Interviewer: The target is a bacterial protein containing a methylated-DNA-[protein]-cysteine S-methyltransferase DNA binding domain, with this sequence: MTKFTSPPDREYFNRLVWGIVNQVPEGKVTTYGFIAGLIPPPPGMETSDYRAWGARWVGGAMAACPAGVPWQRVIGAQGKISLRPGSGGIRQREMLEAEGIYFDERGKINLDTYGWNGPGEEWLRAHGLIIQDDMTGVS

The starting design is a 94-residue minibinder: MSLKEQIEALQKELEDMPEEEKAKANAWVDENIGKDFNLEEFKAFLKKARADGKDRKQIIWLGISYIYDANVADMINDEEKDAMLEALIAVLKQ

In silico complex, binder last:
């Protein structure tokens, strides 16, 4: 029945994503999946469906990103950046390198070194977001 | 010609694709993409696009978008990505 290609309330979802991304410090990165894990699934959506689509919804939010949001700090799982046409991947790499982030010989970022540990618990609570005992959204 | 070189050539074909045509392709993707991401579903996705009258540039665009968006989101691994890229190239040769 349900198409999950976009959030039910896109403006609301996008504003949560942008708010989270604004918390990522210079010199740190996060992933689409980590961000999705901080946002509660829409009411009535099965957990398995949200796990399948949440990171993709975050990608849509980043494509609609306002000026000033540090979009460059959001990368793919396993430290990869997108290479599809029009993605801005070359510019993204340049911006992250200027922040002091190293890409290895495979073009990947070491998430153990540069992965952001998430916003503070107080910030998450103030914004109705998920506070997890184990903040392991980056690998 | 390597897979990398073939993909670069396809990406070059998209350089003059109008934004309106990208938006049409993206809307079609939103209407037709499923939640399962595997090679068989991708092949069916491409077959549907061709049956729905998408032209060569639209098929390149929607195929590349499917593959890379799924890979970045960790819905498919690098081996699956390469297999899907090869399937896209094969469809475009028909």
């Amino acid at each position: 029945m349900t198409k999950f290609t976009s959030p039910p309330d896109r403006e609301y979802f996008n504003r949560l994503v942008w708010g989270i991304v604004n918390q990522v410090p210079e010199g740190k990165v996060t992933t689409y999946g980590f961000i999705a894990g901080l946002i509660p699934p829409p009411p009535g959506m099965e957990t398995s469906d949200y796990r399948a689509w949440g990171a993709r919804w975050v990608g849509g939010a980043m494509a609609a990103c306002p000026a000033g949001v540090p979009w460059q700090r959001v990368i793919g799982a396993q430290g990869k950046i997108s290479l599809r046409p029009g993605s801005g991947g070359i510019r993204q790499r340049e911006m992250l390198e200027a922040e002091g982030i190293y890409f290895d010989e495979r073009g990947k970022i070491n998430l153990d070194t540069y992965g952001w540990n998430g916003p503070g618990e107080e910030w998450l609570r103030a914004h109705g977001l998920i506070i997890q005992d184990d903040m392991t959204g980056v690998s | 010609m390597s897979l990398k070189e073939q993909i670069e050539a396809l990406q070059k074909e998209l350089e003059d694709m109008p934004e309106e045509e990208k938006a049409k392709a993206n809307a079609w993707v939103d209407e037709n993409i499923g939640k399962d991401f595997n090679l068989e579903e991708f092949k069916a996705f491409l077959k549907k696009a061709r049956a729905d009258g998408k032209d060569r540039k639209q098929i390149i665009w929607l195929g590349i978008s499917y593959i890379y968006d799924a890979n970045v989101a960790d819905m498919i691994n690098d081996e699956e990505k390469d297999a899907m890229l090869e399937a896209l190239i094969a469809v475009l040769k028909q």

How does it sit on the target?

Designer: It has no reliably predicted placement. Every structure here is computed, and every effect comes from comparing modelled interfaces, so nothing is measured. Each variant is judged against the incumbent, the best design so far.

Interviewer: Say we put I7→V into the binder's first helix, where no contacts can be assigned. Gain, loss, or no real change in binding?

Designer: No real change is predicted. The placement is still uncertain with the shorter side chain, and the start remains the incumbent.

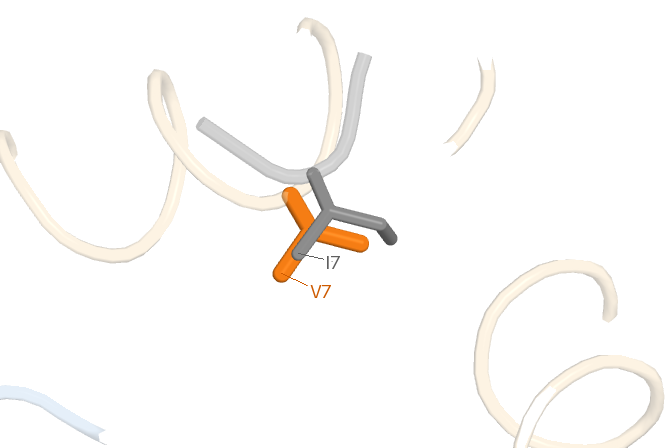
I7→V has no target residue near enough to draw; close-ups show the old side chain in gray, the new one in orange and target residues in blue. Here and below, any dashes link polar atoms that lie close in one sampled model; a bond that most other predictions lack is treated as absent in the text.

Interviewer: Binder D30, in helix 2, also has no assignable partners. How does D30→E affect the favourability of binding?

Designer: It is about the same in the prediction. Lengthening the acid leaves the binder without a settled position, so D30 stays.

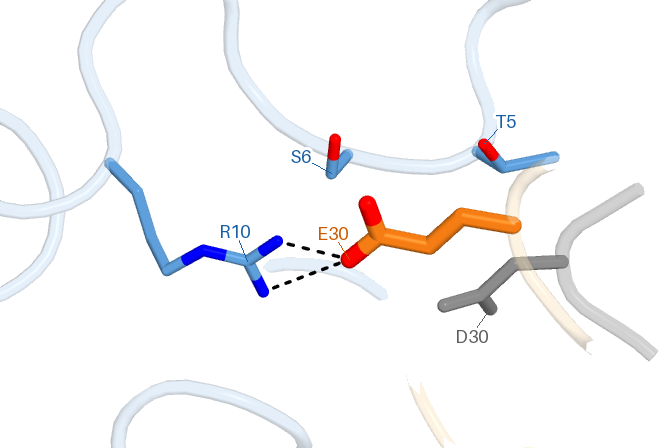
D30→E, with target T5, S6 and R10.

Interviewer: Binder D69, in helix 4, likewise has no defined contacts. Does D69→Q hurt binding?

Designer: No, it is predicted to help greatly. The binder now takes a definite position, with Q69 hydrogen bonding to target R56. A neutral amide with this reach seems to suit the site better than a short acid. This variant becomes the incumbent.

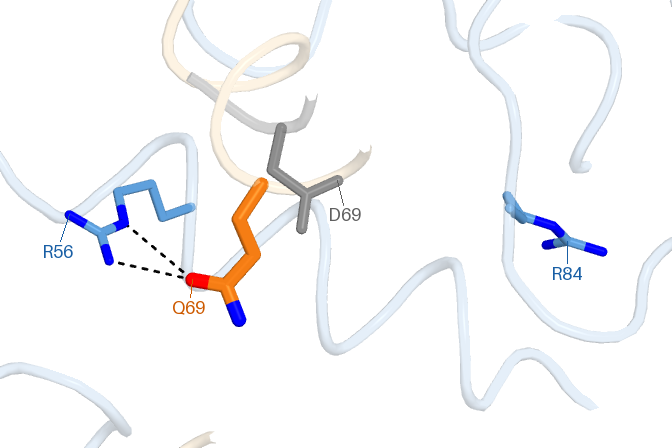
D69→Q, with target R56 and R84.

Interviewer: On the same helix, I64 rests against target L83 and P85. What would you expect I64→D to do to binding strength?

Designer: Probably weaken it. The aspartate only grazes target R84, while binder I7 loses its packing on target L83, and binder Q11 its hydrogen bond to the target's R84 backbone. A small charged group likely cannot cover this hydrophobic stretch of loop. I64 stays.

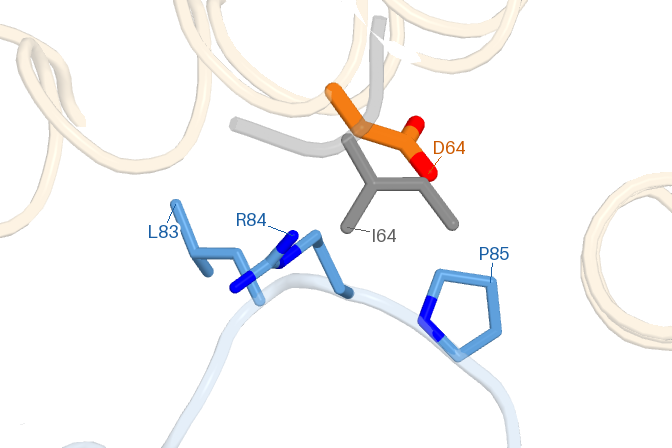
I64→D, with target L83, R84 and P85.

Interviewer: Binder I33, in the loop after helix 2, lies against target T5. Is I33→V a gain, a loss, or neither?

Designer: Neither, by the prediction. Valine just brushes target T5 and R56, which suggests that isoleucine's extra carbon contributes little. The incumbent stands.

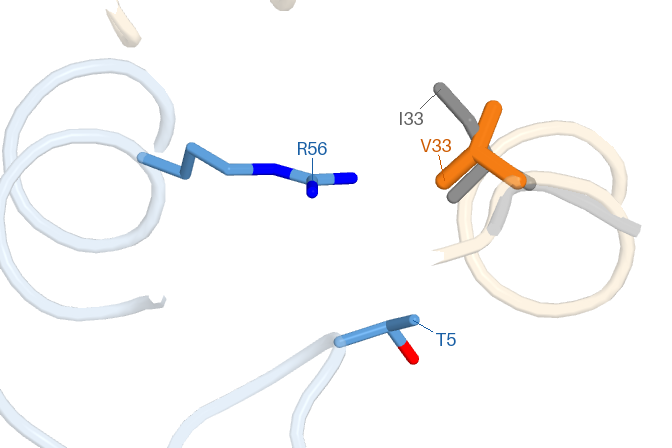
I33→V, with target T5 and R56.

Interviewer: Binder Q69 has that hydrogen bond to target R56. How is the favourability of binding affected by Q69→E?

Designer: It falls sharply in the prediction. Glutamate loses the bond and makes only glancing contact with target R84, and binder N71 stops packing against target K80. Glutamate is nearly glutamine's shape, and both acids fare badly here, so the neutral amide probably matters more than length alone. Q69 is kept.

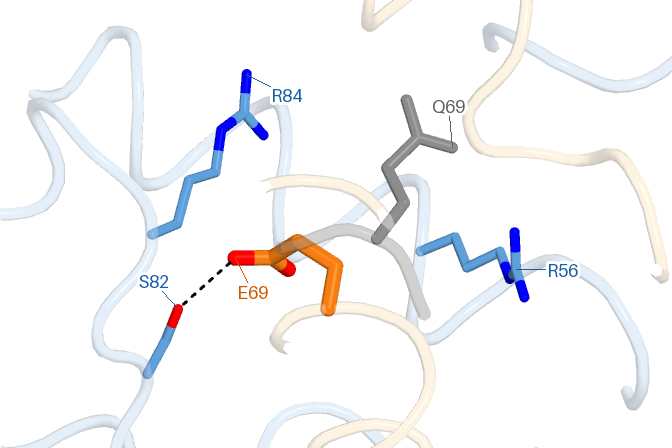
Q69→E, with target R56, S82 and R84.

Interviewer: Binder N71, in helix 4, packs against target K80 and hydrogen bonds to it. Does N71→E hurt binding?

Designer: No, it is predicted to help. E71 lies against target S82 and hydrogen bonds to the target's L83 backbone. Binder D78 trades a salt bridge with target K108 for one with target K80, which loses its salt bridge to binder D74 and its hydrogen bond to the binder's I76 backbone. Reaching the target's backbone may be the advantage, though the rearrangement could also contribute. E71 joins Q69 in the incumbent.

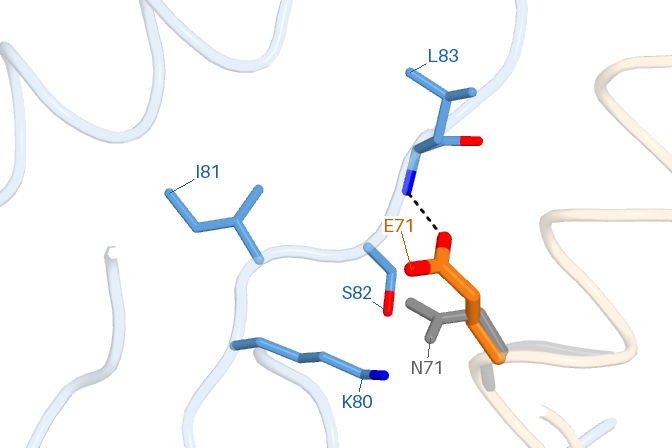
N71→E, with target K80, I81, S82 and L83.

Interviewer: In helix 1, binder Q11 hydrogen bonds to the backbone of target R84, G86 and S87, and nestles against target P85 and G86. What do you expect from Q11→E?

Designer: Probably weaker binding. Those contacts give way to packing on target G88. An amide can both donate and accept hydrogen bonds, whereas a carboxylate only accepts, which likely makes it a poorer match for this backbone. Q11 stays.

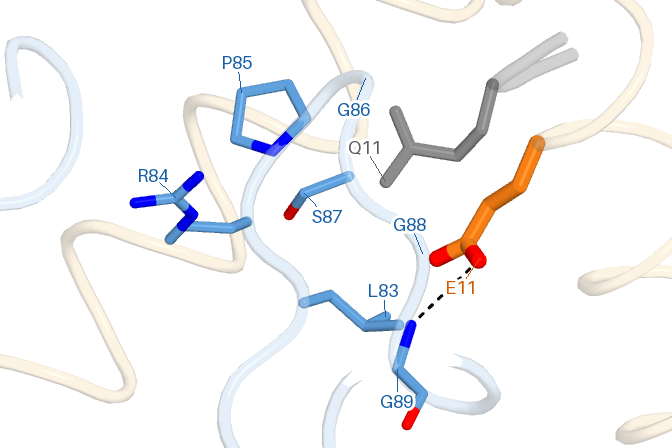
Q11→E, with the target stretch from L83 to G89.

Interviewer: In the present incumbent, binder I33 only skims target K3, T5 and R56. Say we make I33→V in this setting. Gain, loss, or no real change?

Designer: No real change is predicted. Valine lightly touches target T5 and R56, so there seems to be little packing at stake. I33 remains.

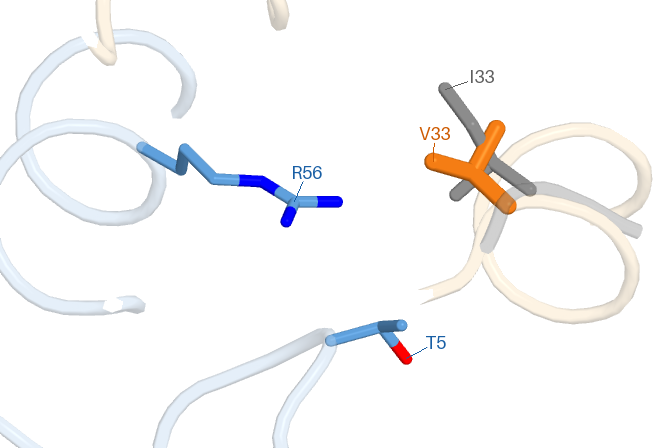
I33→V, with target T5 and R56 alongside.

Interviewer: Binder A73, in helix 4, sits against target R56. What happens to the favourability of binding with A73→D?

Designer: It is computed to drop steeply. D73 forms a salt bridge with target R56, but the binder shifts. Its D30, S65 and Q69 pick up contacts with target R84, while its I7 leaves target L83 and its Q11 loses hydrogen bonds to the backbone of target R84 and G86. The new charge pair apparently comes at the cost of helix 1's fit, and the swap is dropped.

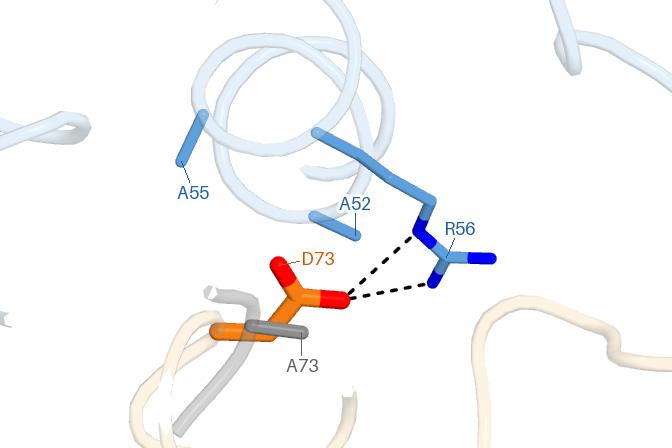
A73→D, with target A52, A55 and R56.

Interviewer: Take that same alanine against target R56. Does A73→L hurt binding?

Designer: Yes, badly, according to the prediction. Leucine packs against target A55 and R56, but binder V72 comes away from target G59. With both a charged and a hydrophobic replacement faring poorly, the likely problem is size. A73 is kept.

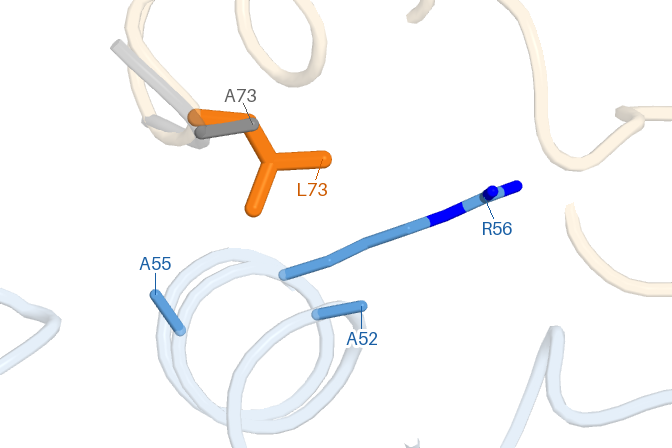
A73→L, with target A52, A55 and R56.

Interviewer: Binder S65, also in helix 4, scarcely reaches target P85. What would you expect S65→L to do, if anything?

Designer: Probably weaken binding a great deal. Leucine does pack against target P85, but binder D30 loses its packing on target T5, and the binder's E31 backbone loses its hydrogen bond to target K3. Extra bulk here may disturb how helix 2 sits. S65 stays.

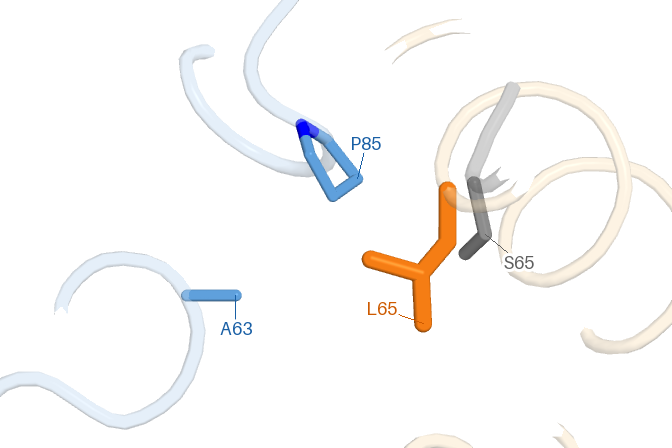
S65→L, with target A63 and P85.

Interviewer: Binder N77, in the loop after helix 4, has no consistent target partner. Would N77→M bring a gain, a loss, or no real change?

Designer: No real change in predicted binding. Methionine finds no lasting partner either, which likely explains the indifference, although binder V72 loses contact with target A55. The incumbent stands.

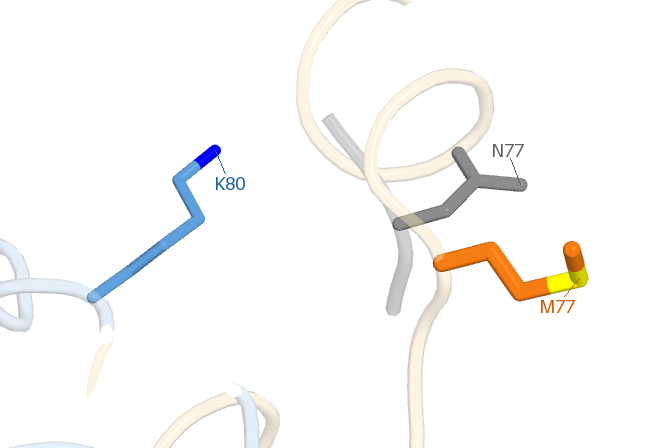
N77→M, with target K80.

Interviewer: The binder's loop residue G34 hydrogen bonds through its backbone to target R56. How does G34→R affect the favourability of binding?

Designer: It is essentially unaffected in the prediction. Arginine keeps that bond, presumably because it needs no particular side chain. The binder's K35 backbone gains a hydrogen bond to target R56, while binder V72 loses its packing on target G59, and these may offset each other. G34 stays.

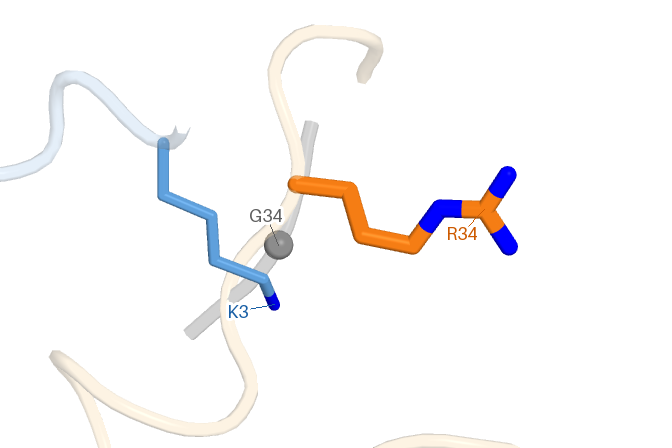
G34→R, with target K3.

Interviewer: Return to binder I33 and its faint contacts with target K3, T5 and R56. Does I33→D hurt binding?

Designer: Yes, it is predicted to. Aspartate packs against target T5, but binder D30 loses both its packing and its backbone hydrogen bond there, and the binder's E31 backbone lets go of target K3. Since valine is tolerated, a modest hydrophobic side chain may help position these neighbours. The swap is left out.

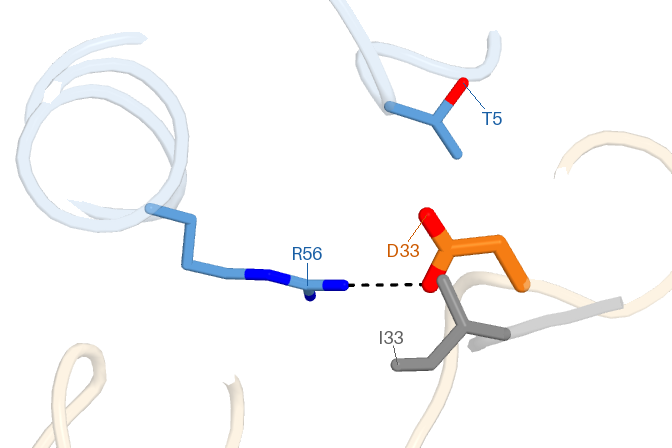
I33→D, with target T5 and R56.

Interviewer: Starting from those same light contacts, what do you expect of I33→W?

Designer: Probably much weaker binding. Tryptophan lies against target T5, W53 and R56, and binder Y68 gains a hydrogen bond to target Y32. However, binder D30 and K35 lose their packing on target T5 and W53 respectively, and the binder's E31 backbone loses its bond to target K3. The large ring seems to make its contacts at its neighbours' expense. I33 is kept.

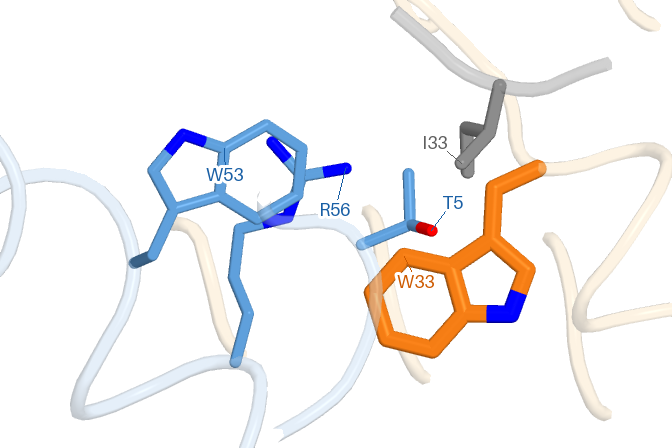
I33→W, with target T5, W53 and R56.

Interviewer: Further along that loop, binder F37 leans on target R56. Say we make F37→L. Gain, loss, or no real change?

Designer: A predicted gain. Leucine still packs against target R56, which now also meets binder V72 and hydrogen bonds to the binder's K35 backbone. Binder I64 adds packing on target R84. In exchange, binder D30 loses a salt bridge with target R10, and binder Y68 and V72 lose packing on target P85 and A55 respectively. The smaller side chain may let the binder close more snugly around target R56. This variant becomes the incumbent.

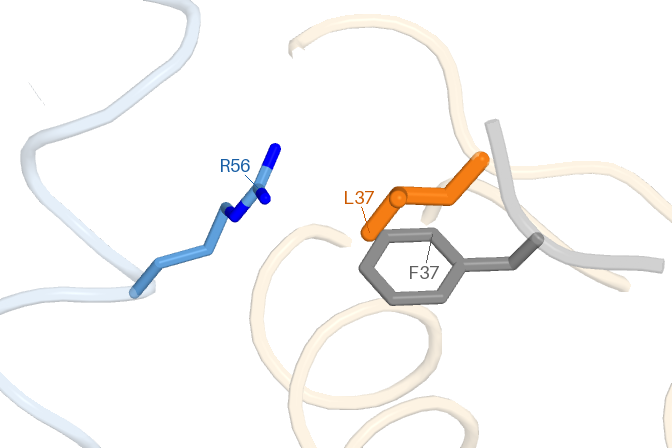
F37→L, with target R56.

Interviewer: Which design ranks highest overall?

Designer: The one carrying D69→Q + N71→E + F37→L. It ranks far above the start and has a confidently predicted interface. Its sequence is: MSLKEQIEALQKELEDMPEEEKAKANAWVDENIGKDLNLEEFKAFLKKARADGKDRKQIIWLGISYIYQAEVADMINDEEKDAMLEALIAVLKQ

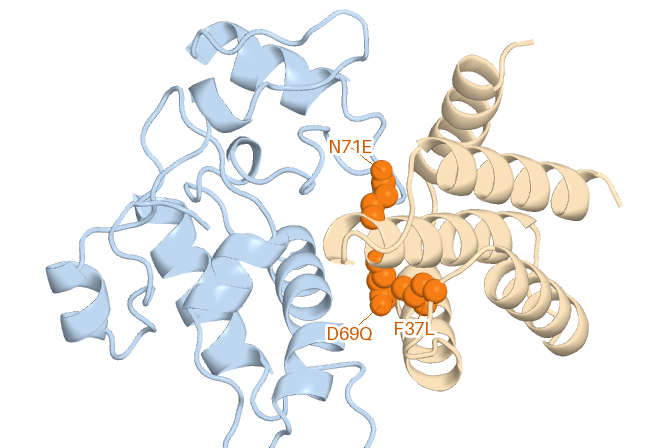
The whole final complex, with the target in pale blue, the binder in pale orange and the side chains that differ from the start as orange spheres.

Interviewer: What does this target want from a binder?

Designer: The predictions favor a binder that holds both the target's helix around R56 and its loop from K80 to S87. At target R56, they favor a neutral amide at binder position 69, leucine over phenylalanine at 37 and a small alanine at 73, with hydrogen bonds from the backbone of binder G34 and K35.

Along the target loop, they favor hydrophobic packing from binder I64, and hydrogen bonds to the target's backbone from binder Q11 and E71. In the final model, binder Y68 spans both regions and binder D78 pairs with target K80, R106 and K108, though no swap tests either residue.

The predictions disfavor acids at binder positions 11, 33, 64, 69 and 73, even with target arginines nearby, and added bulk at 33, 65 and 73. Isoleucine or valine serves at 33. Above all, they favor side chains that preserve the surrounding fit, since a new salt bridge or extra packing can cost more elsewhere than it brings.